Side-chain swaps in a nanobody against 4-carboxymuconolactone decarboxylase

The target is 4-carboxymuconolactone decarboxylase: MTESSTGWTGGQNAFGDFAPGMVHYTDRVLFDEVWEREGLSKRDRSLVTVAALTALGKTDQLAFHLGYARQNGVTDDELKEALLQLAFYAGWPNGMGAMNVLKSIVDREASDRSDQ

The starting nanobody, numbered sequentially rather than by an antibody scheme, is: QVQLVESGGGLVQPGGSLRLSCAASGFISSIQFMGWYRQAPGKQRELVARFIGGGSTRYADSVKGRFTISGDNAKNTVYLQMNSLKPEDTAVYYCNAEEYKIFGSGEPEEYWGQGTQVTVSS

Co-folded model of the target and the binder:
Amino acid sequence: MTESSTGWTGGQNAFGDFAPGMVHYTDRVLFDEVWEREGLSKRDRSLVTVAALTALGKTDQLAFHLGYARQNGVTDDELKEALLQLAFYAGWPNGMGAMNVLKSIVDREASDRSDQ
Amino acid sequence: QVQLVESGGGLVQPGGSLRLSCAASGFISSIQFMGWYRQAPGKQRELVARFIGGGSTRYADSVKGRFTISGDNAKNTVYLQMNSLKPEDTAVYYCNAEEYKIFGSGEPEEYWGQGTQVTVSS
């Protein structure tokens, strides 16, 4: 089922019609409602989410959420500080893994990506 | 599947202007993952302009001050306004999108359009 372009579409992009419940709660509730609540800024919500994913070692999902944190106003320097902090509270391998993901994202952006 | 379709290319005299458009069909979560590259005959494809993290933009030194990237998230469309065009801007211009999926493997997915020709000659 094609979603209107007025809201979040990340779940629809991932699952289409395969998992309509997951798509609905991801796009319409998590991103369109929870992320839009005023009690925490999107910046703060991104830091909380990055922290949880770092502590759980979820580097696949962390790639998206580090990028999203940057869109929400967290600078690269601030992310490096957050991940350093988390290495001491959530375990050094988890912090290092998250830092490696951030470095990979930044390194790709610095590349000219000459595809000839 | 995401498909990128460029438009707006053409023949223009030096000093002229063109505006390129790239519409994404399929689902991209944000135009913040999109950008423009170009390739002149016999040369490597090079960055022209793209969005990068934090809401910033990156331009090749050769186009700074002359080209502007912009976009419309509601339409999944990015634009390249090209002013003060020079013969060395002659190239095929490609739209690119690169997106880390919320439920992906941690590797980005990369998409390229088919390109639109820009020719600057007197």

All structures and effects described here are computational predictions, and real binding may differ.

The first candidate makes the swap F103W in the binder's CDR3, where Phe103 rests against Ala14, Phe15 and Thr26 of the target. The predicted effect is neutral. Tryptophan keeps the first two contacts and trades the third for target Gln61, so the larger ring seems to fit without adding anything. The starting design remains the template, the best design so far.

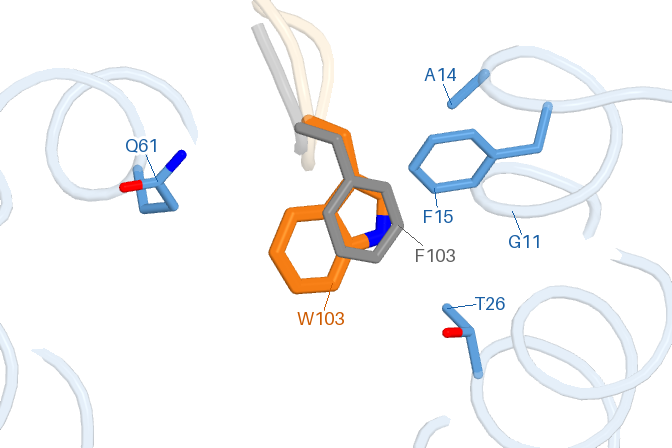
F103W near target Ala14, Phe15, Thr26 and Gln61, with the old side chain gray, the new one orange and target residues blue. Each close-up shows one of several predicted models, with close polar atoms joined by dashes; the text follows the consensus of the predictions, so the two can differ.

The next candidate combines S29H in CDR1 with Y100V and G106D in CDR3. Ser29 has no stable partner, Tyr100 packs against target Ala63 and Ile105, and Gly106 grazes target Asp60 and Ala63. The combination is predicted to impair binding, and the model cannot place the binder reliably. Losing the aromatic ring or bringing a negative charge near target Asp60 could each be responsible.

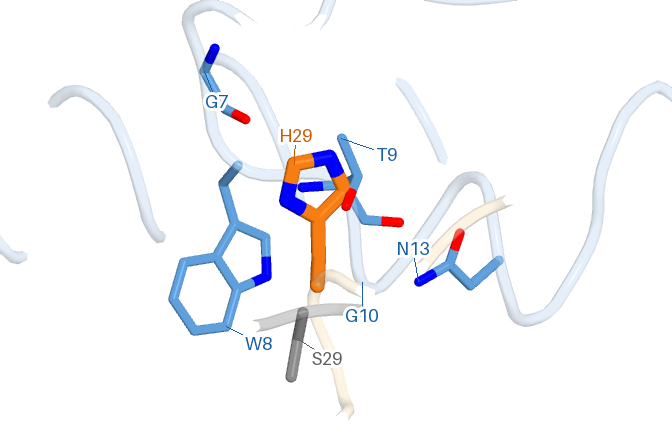
S29H, laid onto the template's pose, near target Trp8, Thr9 and Asn13.

Now consider G54Y, F103L and S105G. In CDR2, Gly54 shares a backbone hydrogen bond with target Arg70. Phe103 sits in the patch already described, and Ser105 brushes target Asp60. Here the predicted effect is negative. No dependable pose emerges, though a tyrosine may be hard to fit where the backbones come so close.

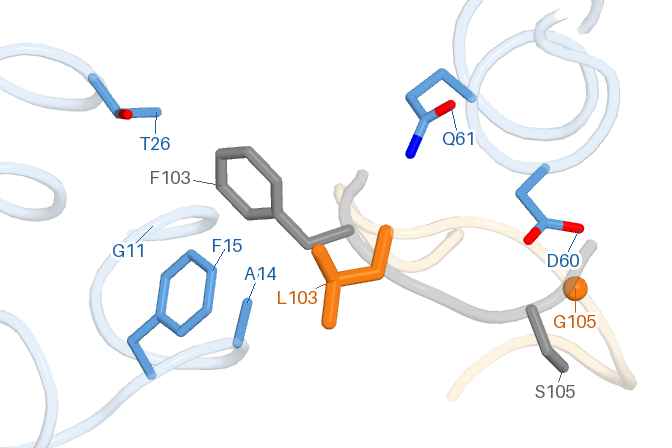
F103L and S105G near target Ala14, Phe15, Thr26 and Asp60.

Another candidate carries G53L, R58N and Y100F. The Gly53 backbone hydrogen-bonds to target Glu109, Arg58 bonds to the backbone of target Glu109 and Ala110, and Tyr100 covers target Ala63 and Ile105. These swaps are predicted to impair binding. With the pose uncertain, we cannot tell whether the added bulk, the shortened side chain or the missing hydroxyl matters.

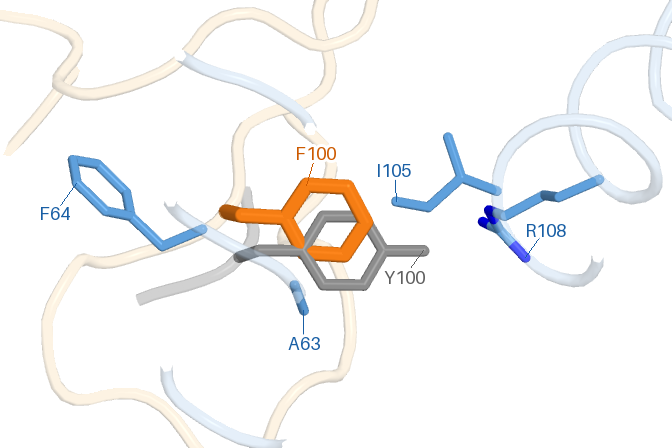
Y100F near target Ala63, Phe64 and Ile105.

Q32T shortens a CDR1 residue that lies against target Gln71. The predicted effect is positive. Threonine makes only slight contact with that glutamine, and binder Arg45 loses a salt bridge to target Asp115, so the contacts do not explain the gain. Thr32 enters the template.

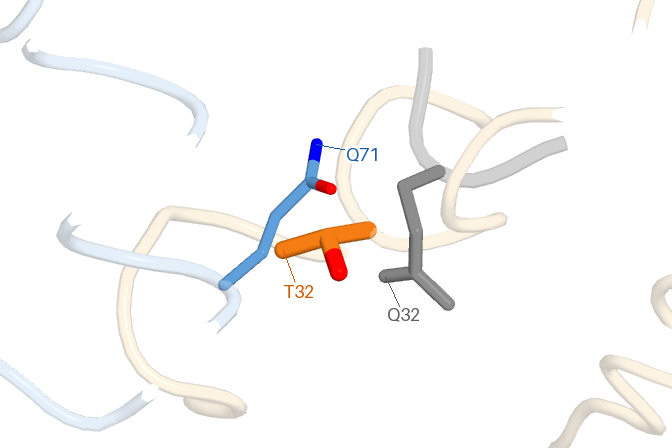
Q32T beside target Gln71.

In CDR2, I52T replaces an isoleucine that packs against target Glu109. This swap is predicted to improve binding. Threonine keeps the contact, and a smaller, polar side chain plausibly suits a charged neighbor better. The binder also shifts: its Ser29 reaches target Trp8 and Tyr68, and its Phe27 backbone bonds to target Thr9, while some contacts with target Arg108 and Glu109 disappear. The template now carries Thr32 and Thr52.

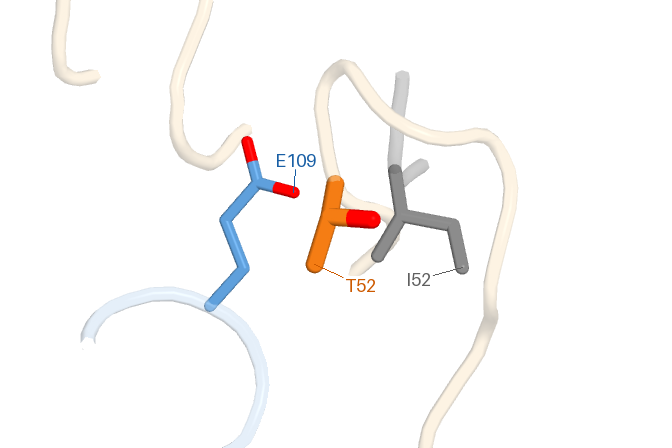
I52T beside target Glu109.

R50Y removes a CDR2 arginine that, in this pose, hydrogen-bonds to the backbone of target Glu109. Predicted binding is essentially unchanged. Tyrosine packs against target Arg113 instead, perhaps exchanging one interaction for another of similar worth. The template keeps Arg50.

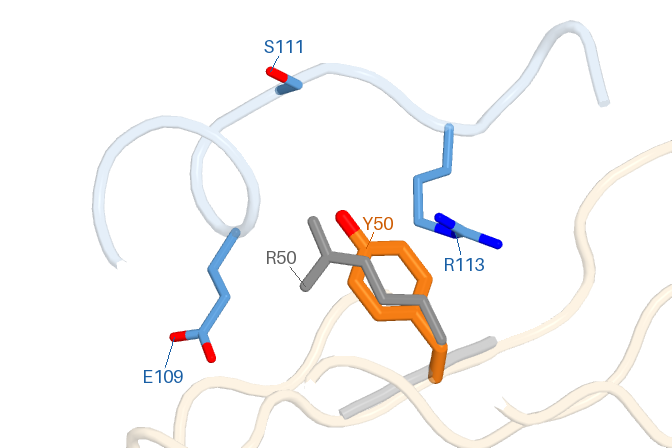
R50Y near target Glu109, Ser111 and Arg113.

The candidate with T52I, G53D and G54A alters neighbors that all meet target Glu109, Thr52 by packing and the glycines through backbone hydrogen bonds. The predicted effect is strongly negative. Ile52 still touches the glutamate, but Asp53 finds no lasting partner, Ala54 lies against target Arg70, and CDR1 loses contacts. Charge repulsion and the loss of both glycine hydrogen bonds probably add to the cost of undoing the threonine swap.

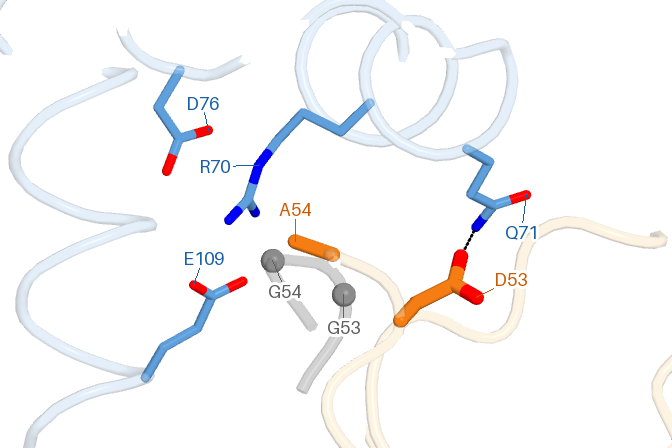
G53D and G54A near target Arg70, Gln71 and Glu109.

Next come S30A, F33K and I102K. Ser30 bonds to the backbone of target Phe64, Phe33 lies against target Arg108, Glu109 and Arg113, and Ile102 contacts target Gly10, Phe31 and Phe64. Together they are predicted to impair binding severely. Alanine cannot make the serine's bond, and Lys102 retains only target Phe64. Lys33 does bond to the target backbone, but placing positive charges among arginines and aromatic rings is likely costly.

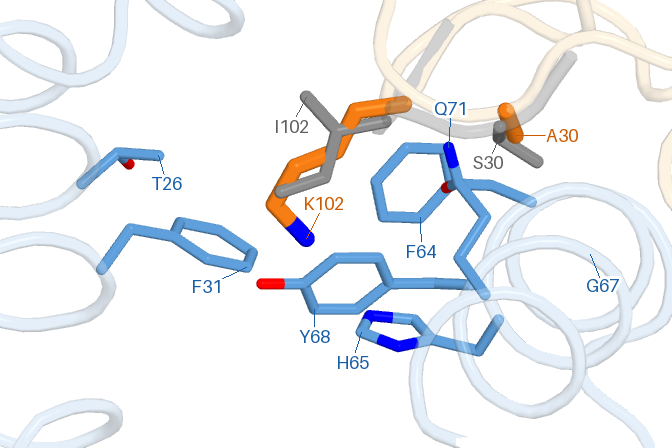
I102K and S30A near target Phe31, Phe64 and Gly67.

Y100N changes only the tyrosine, which now packs against target Ala63, Phe64 and Ile105. The predicted effect is negative, and large. The binder no longer has a credible pose, suggesting that a small polar amide cannot replace a broad ring on this hydrophobic patch. The earlier valine and phenylalanine variants are consistent with a preference for tyrosine, although both came with other swaps.

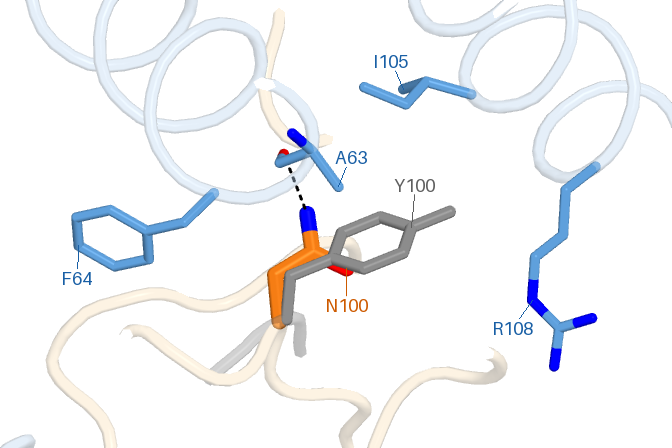
Y100N near target Ala63, Phe64 and Ile105.

A further candidate joins I28T, T32N and T52I. Ile28 grazes target Gln71, Thr32 grazes target Glu109, and Thr52 packs against that same glutamate. This set is predicted to impair binding. Thr28 meets target Gly10 and Asn32 contributes little, while binder Ser30 and Gly54 lose hydrogen bonds. The return to Ile52 is a reasonable suspect, given the earlier single swap.

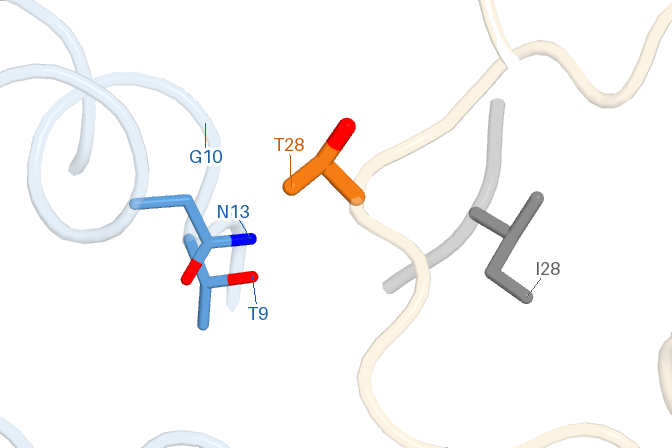
I28T near target Thr9, Gly10 and Asn13.

G53S adds a small side chain to a glycine whose backbone bonds to target Glu109. For this candidate the predicted effect is negative. Serine bonds to target Arg70 and touches Gln71, but neither it nor binder Gly54 keeps the backbone bond to the glutamate. Even a small side chain appears to disturb this turn, and a new hydrogen bond need not repay those it displaces.

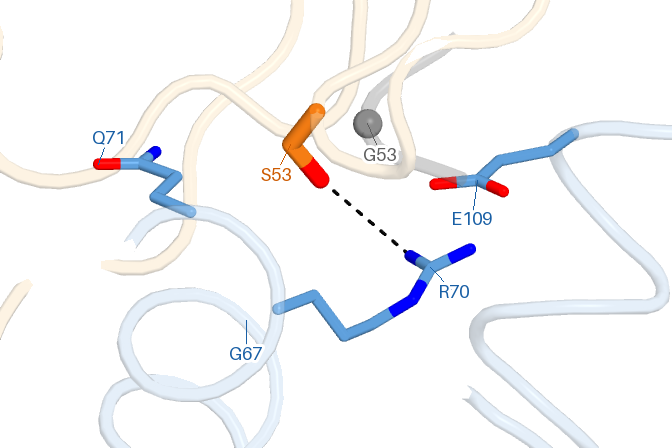
G53S near target Arg70, Gln71 and Glu109.

G53K is then paired with K101M and I102M. Gly53 holds target Glu109, Lys101 bonds to the backbone of target Asn13, and Ile102 sits against target Gly10, Phe31 and Phe64. The trio is predicted to impair binding greatly. Met102 extends its packing to target Trp8 and Thr26, but Lys53 and Met101 hardly touch the target, and the hydrogen bonds from positions 53, 54 and 101 vanish. Wider hydrophobic contact apparently cannot make up for them.

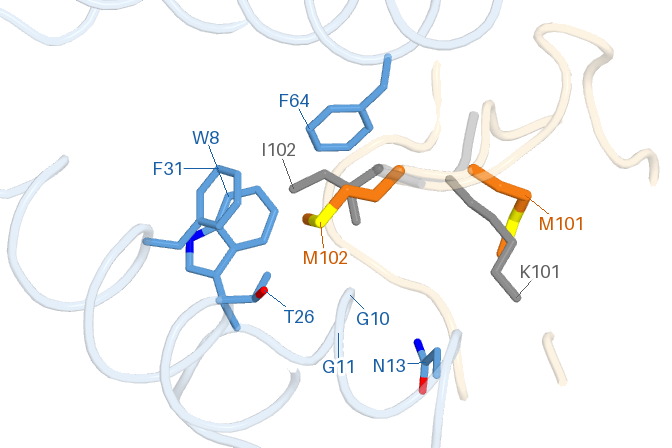
I102M and K101M near target Trp8, Asn13, Phe31 and Phe64.

Take S30F, R58E and S105K together. Ser30 fits against target Phe64 and Gly67, Arg58 now forms a salt bridge with target Asp112, and Ser105 skims target Asp60. The predicted effect is sharply negative, with no trustworthy pose. A bulky ring may crowd the target helix, and the charge reversal would turn an attraction into a repulsion.

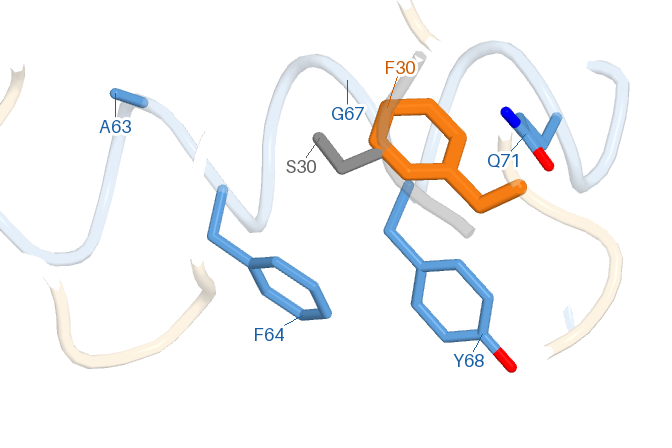
S30F, laid onto the template's pose, near target Phe64, Gly67 and Tyr68.

The following candidate brings T32Q, R50Y and I102P. Thr32 only brushes target Glu109, Arg50 bonds to that residue's backbone, and Ile102 occupies the patch around target Phe64. The combination is predicted to improve binding. Gln32 now hydrogen-bonds to target Arg108, Glu109 and the Ile105 backbone, Tyr50 packs against target Arg113, and Pro102 keeps contact with target Phe64. The binder's Ile31 backbone also bonds to target Gln71. Glutamine was present at the start, but the shifted pose seems to give it better partners, so a residue's value can depend on its context. No single swap can be credited, and all three join the template.

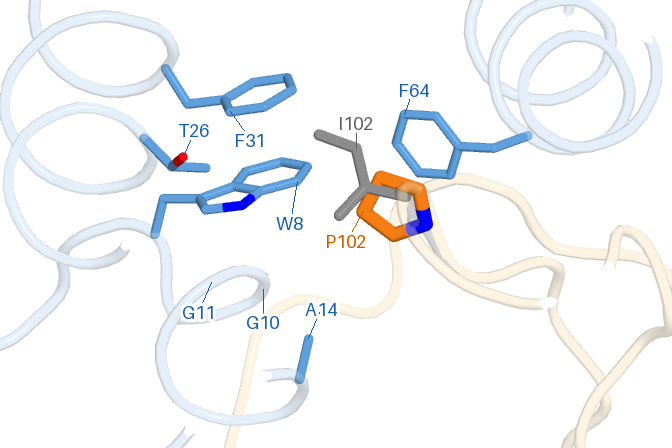
I102P near target Gly10, Phe31 and Phe64.

F27M, I28L and E98M change both CDR1 and CDR3. Phe27 lies against target Gly7 and Trp8, Ile28 grazes target Gln71, and Glu98 forms a salt bridge with target Arg108. Their predicted effect is positive. Neither methionine makes substantial contact, but the Leu28 backbone bonds to target Gln71, and binder Glu107 takes over the salt bridge. Better seating of CDR1 may account for the gain, and the template adopts all three swaps.

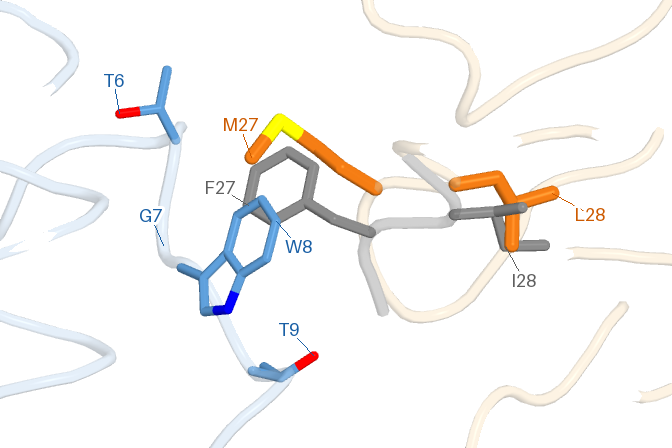
F27M and I28L near target Gly7, Trp8 and Thr9.

G54R puts a long, charged side chain on a glycine whose backbone bonds to target Glu109. It is predicted to impair binding markedly, and the model finds no convincing pose. Tyrosine and alanine here also appeared in poorer candidates, which suggests that the turn needs glycine's small size or backbone freedom.

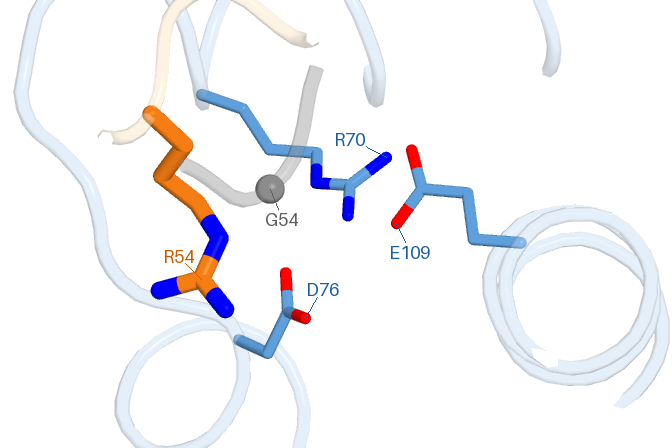
G54R, laid onto the template's pose, near target Arg70, Asp76 and Glu109.

The best design overall carries F27M, I28L, R50Y, I52T, E98M and I102P, with position 32 back to glutamine. It has a confidently modelled interface and is predicted to bind far better than the starting nanobody.

Its sequence is: QVQLVESGGGLVQPGGSLRLSCAASGMLSSIQFMGWYRQAPGKQRELVAYFTGGGSTRYADSVKGRFTISGDNAKNTVYLQMNSLKPEDTAVYYCNAMEYKPFGSGEPEEYWGQGTQVTVSS

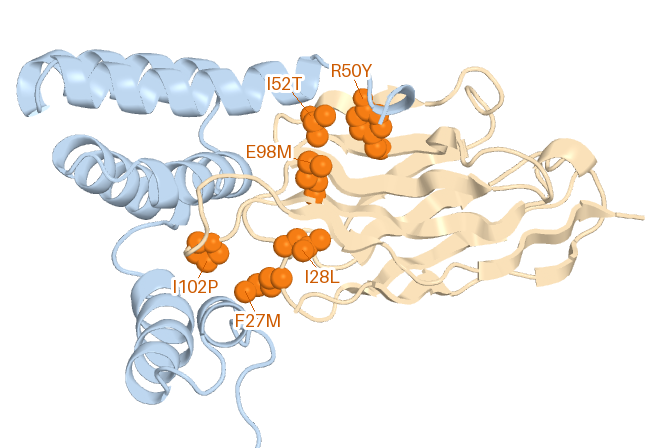
The final complex, with the target pale blue, the binder pale orange and side chains that differ from the start as orange spheres.

The predictions favor a binder that covers the target's hydrophobic Ala63, Phe64 and Ile105 with tyrosine at position 100, supported by proline at 102 and an aromatic ring at 103 near target Ala14 and Thr26. In CDR1, they favor backbone hydrogen bonds from positions 28 to 31 to target Gln71, a small serine at 30 and, in the final pose, glutamine at 32. Target Glu109 is best met by threonine at 52 and glycines at 53 and 54. Target Arg108 and Arg113 pair with the binder's acidic Glu107 and Glu110 and its aromatic Phe33 and Tyr50.

The clearest things to avoid are side chains at 53 or 54 and a small polar residue at 100. Less certainly, because they appear only in combinations, the predictions also disfavor bulk at 30, lysine at 33 or 102, and a negative charge at 58.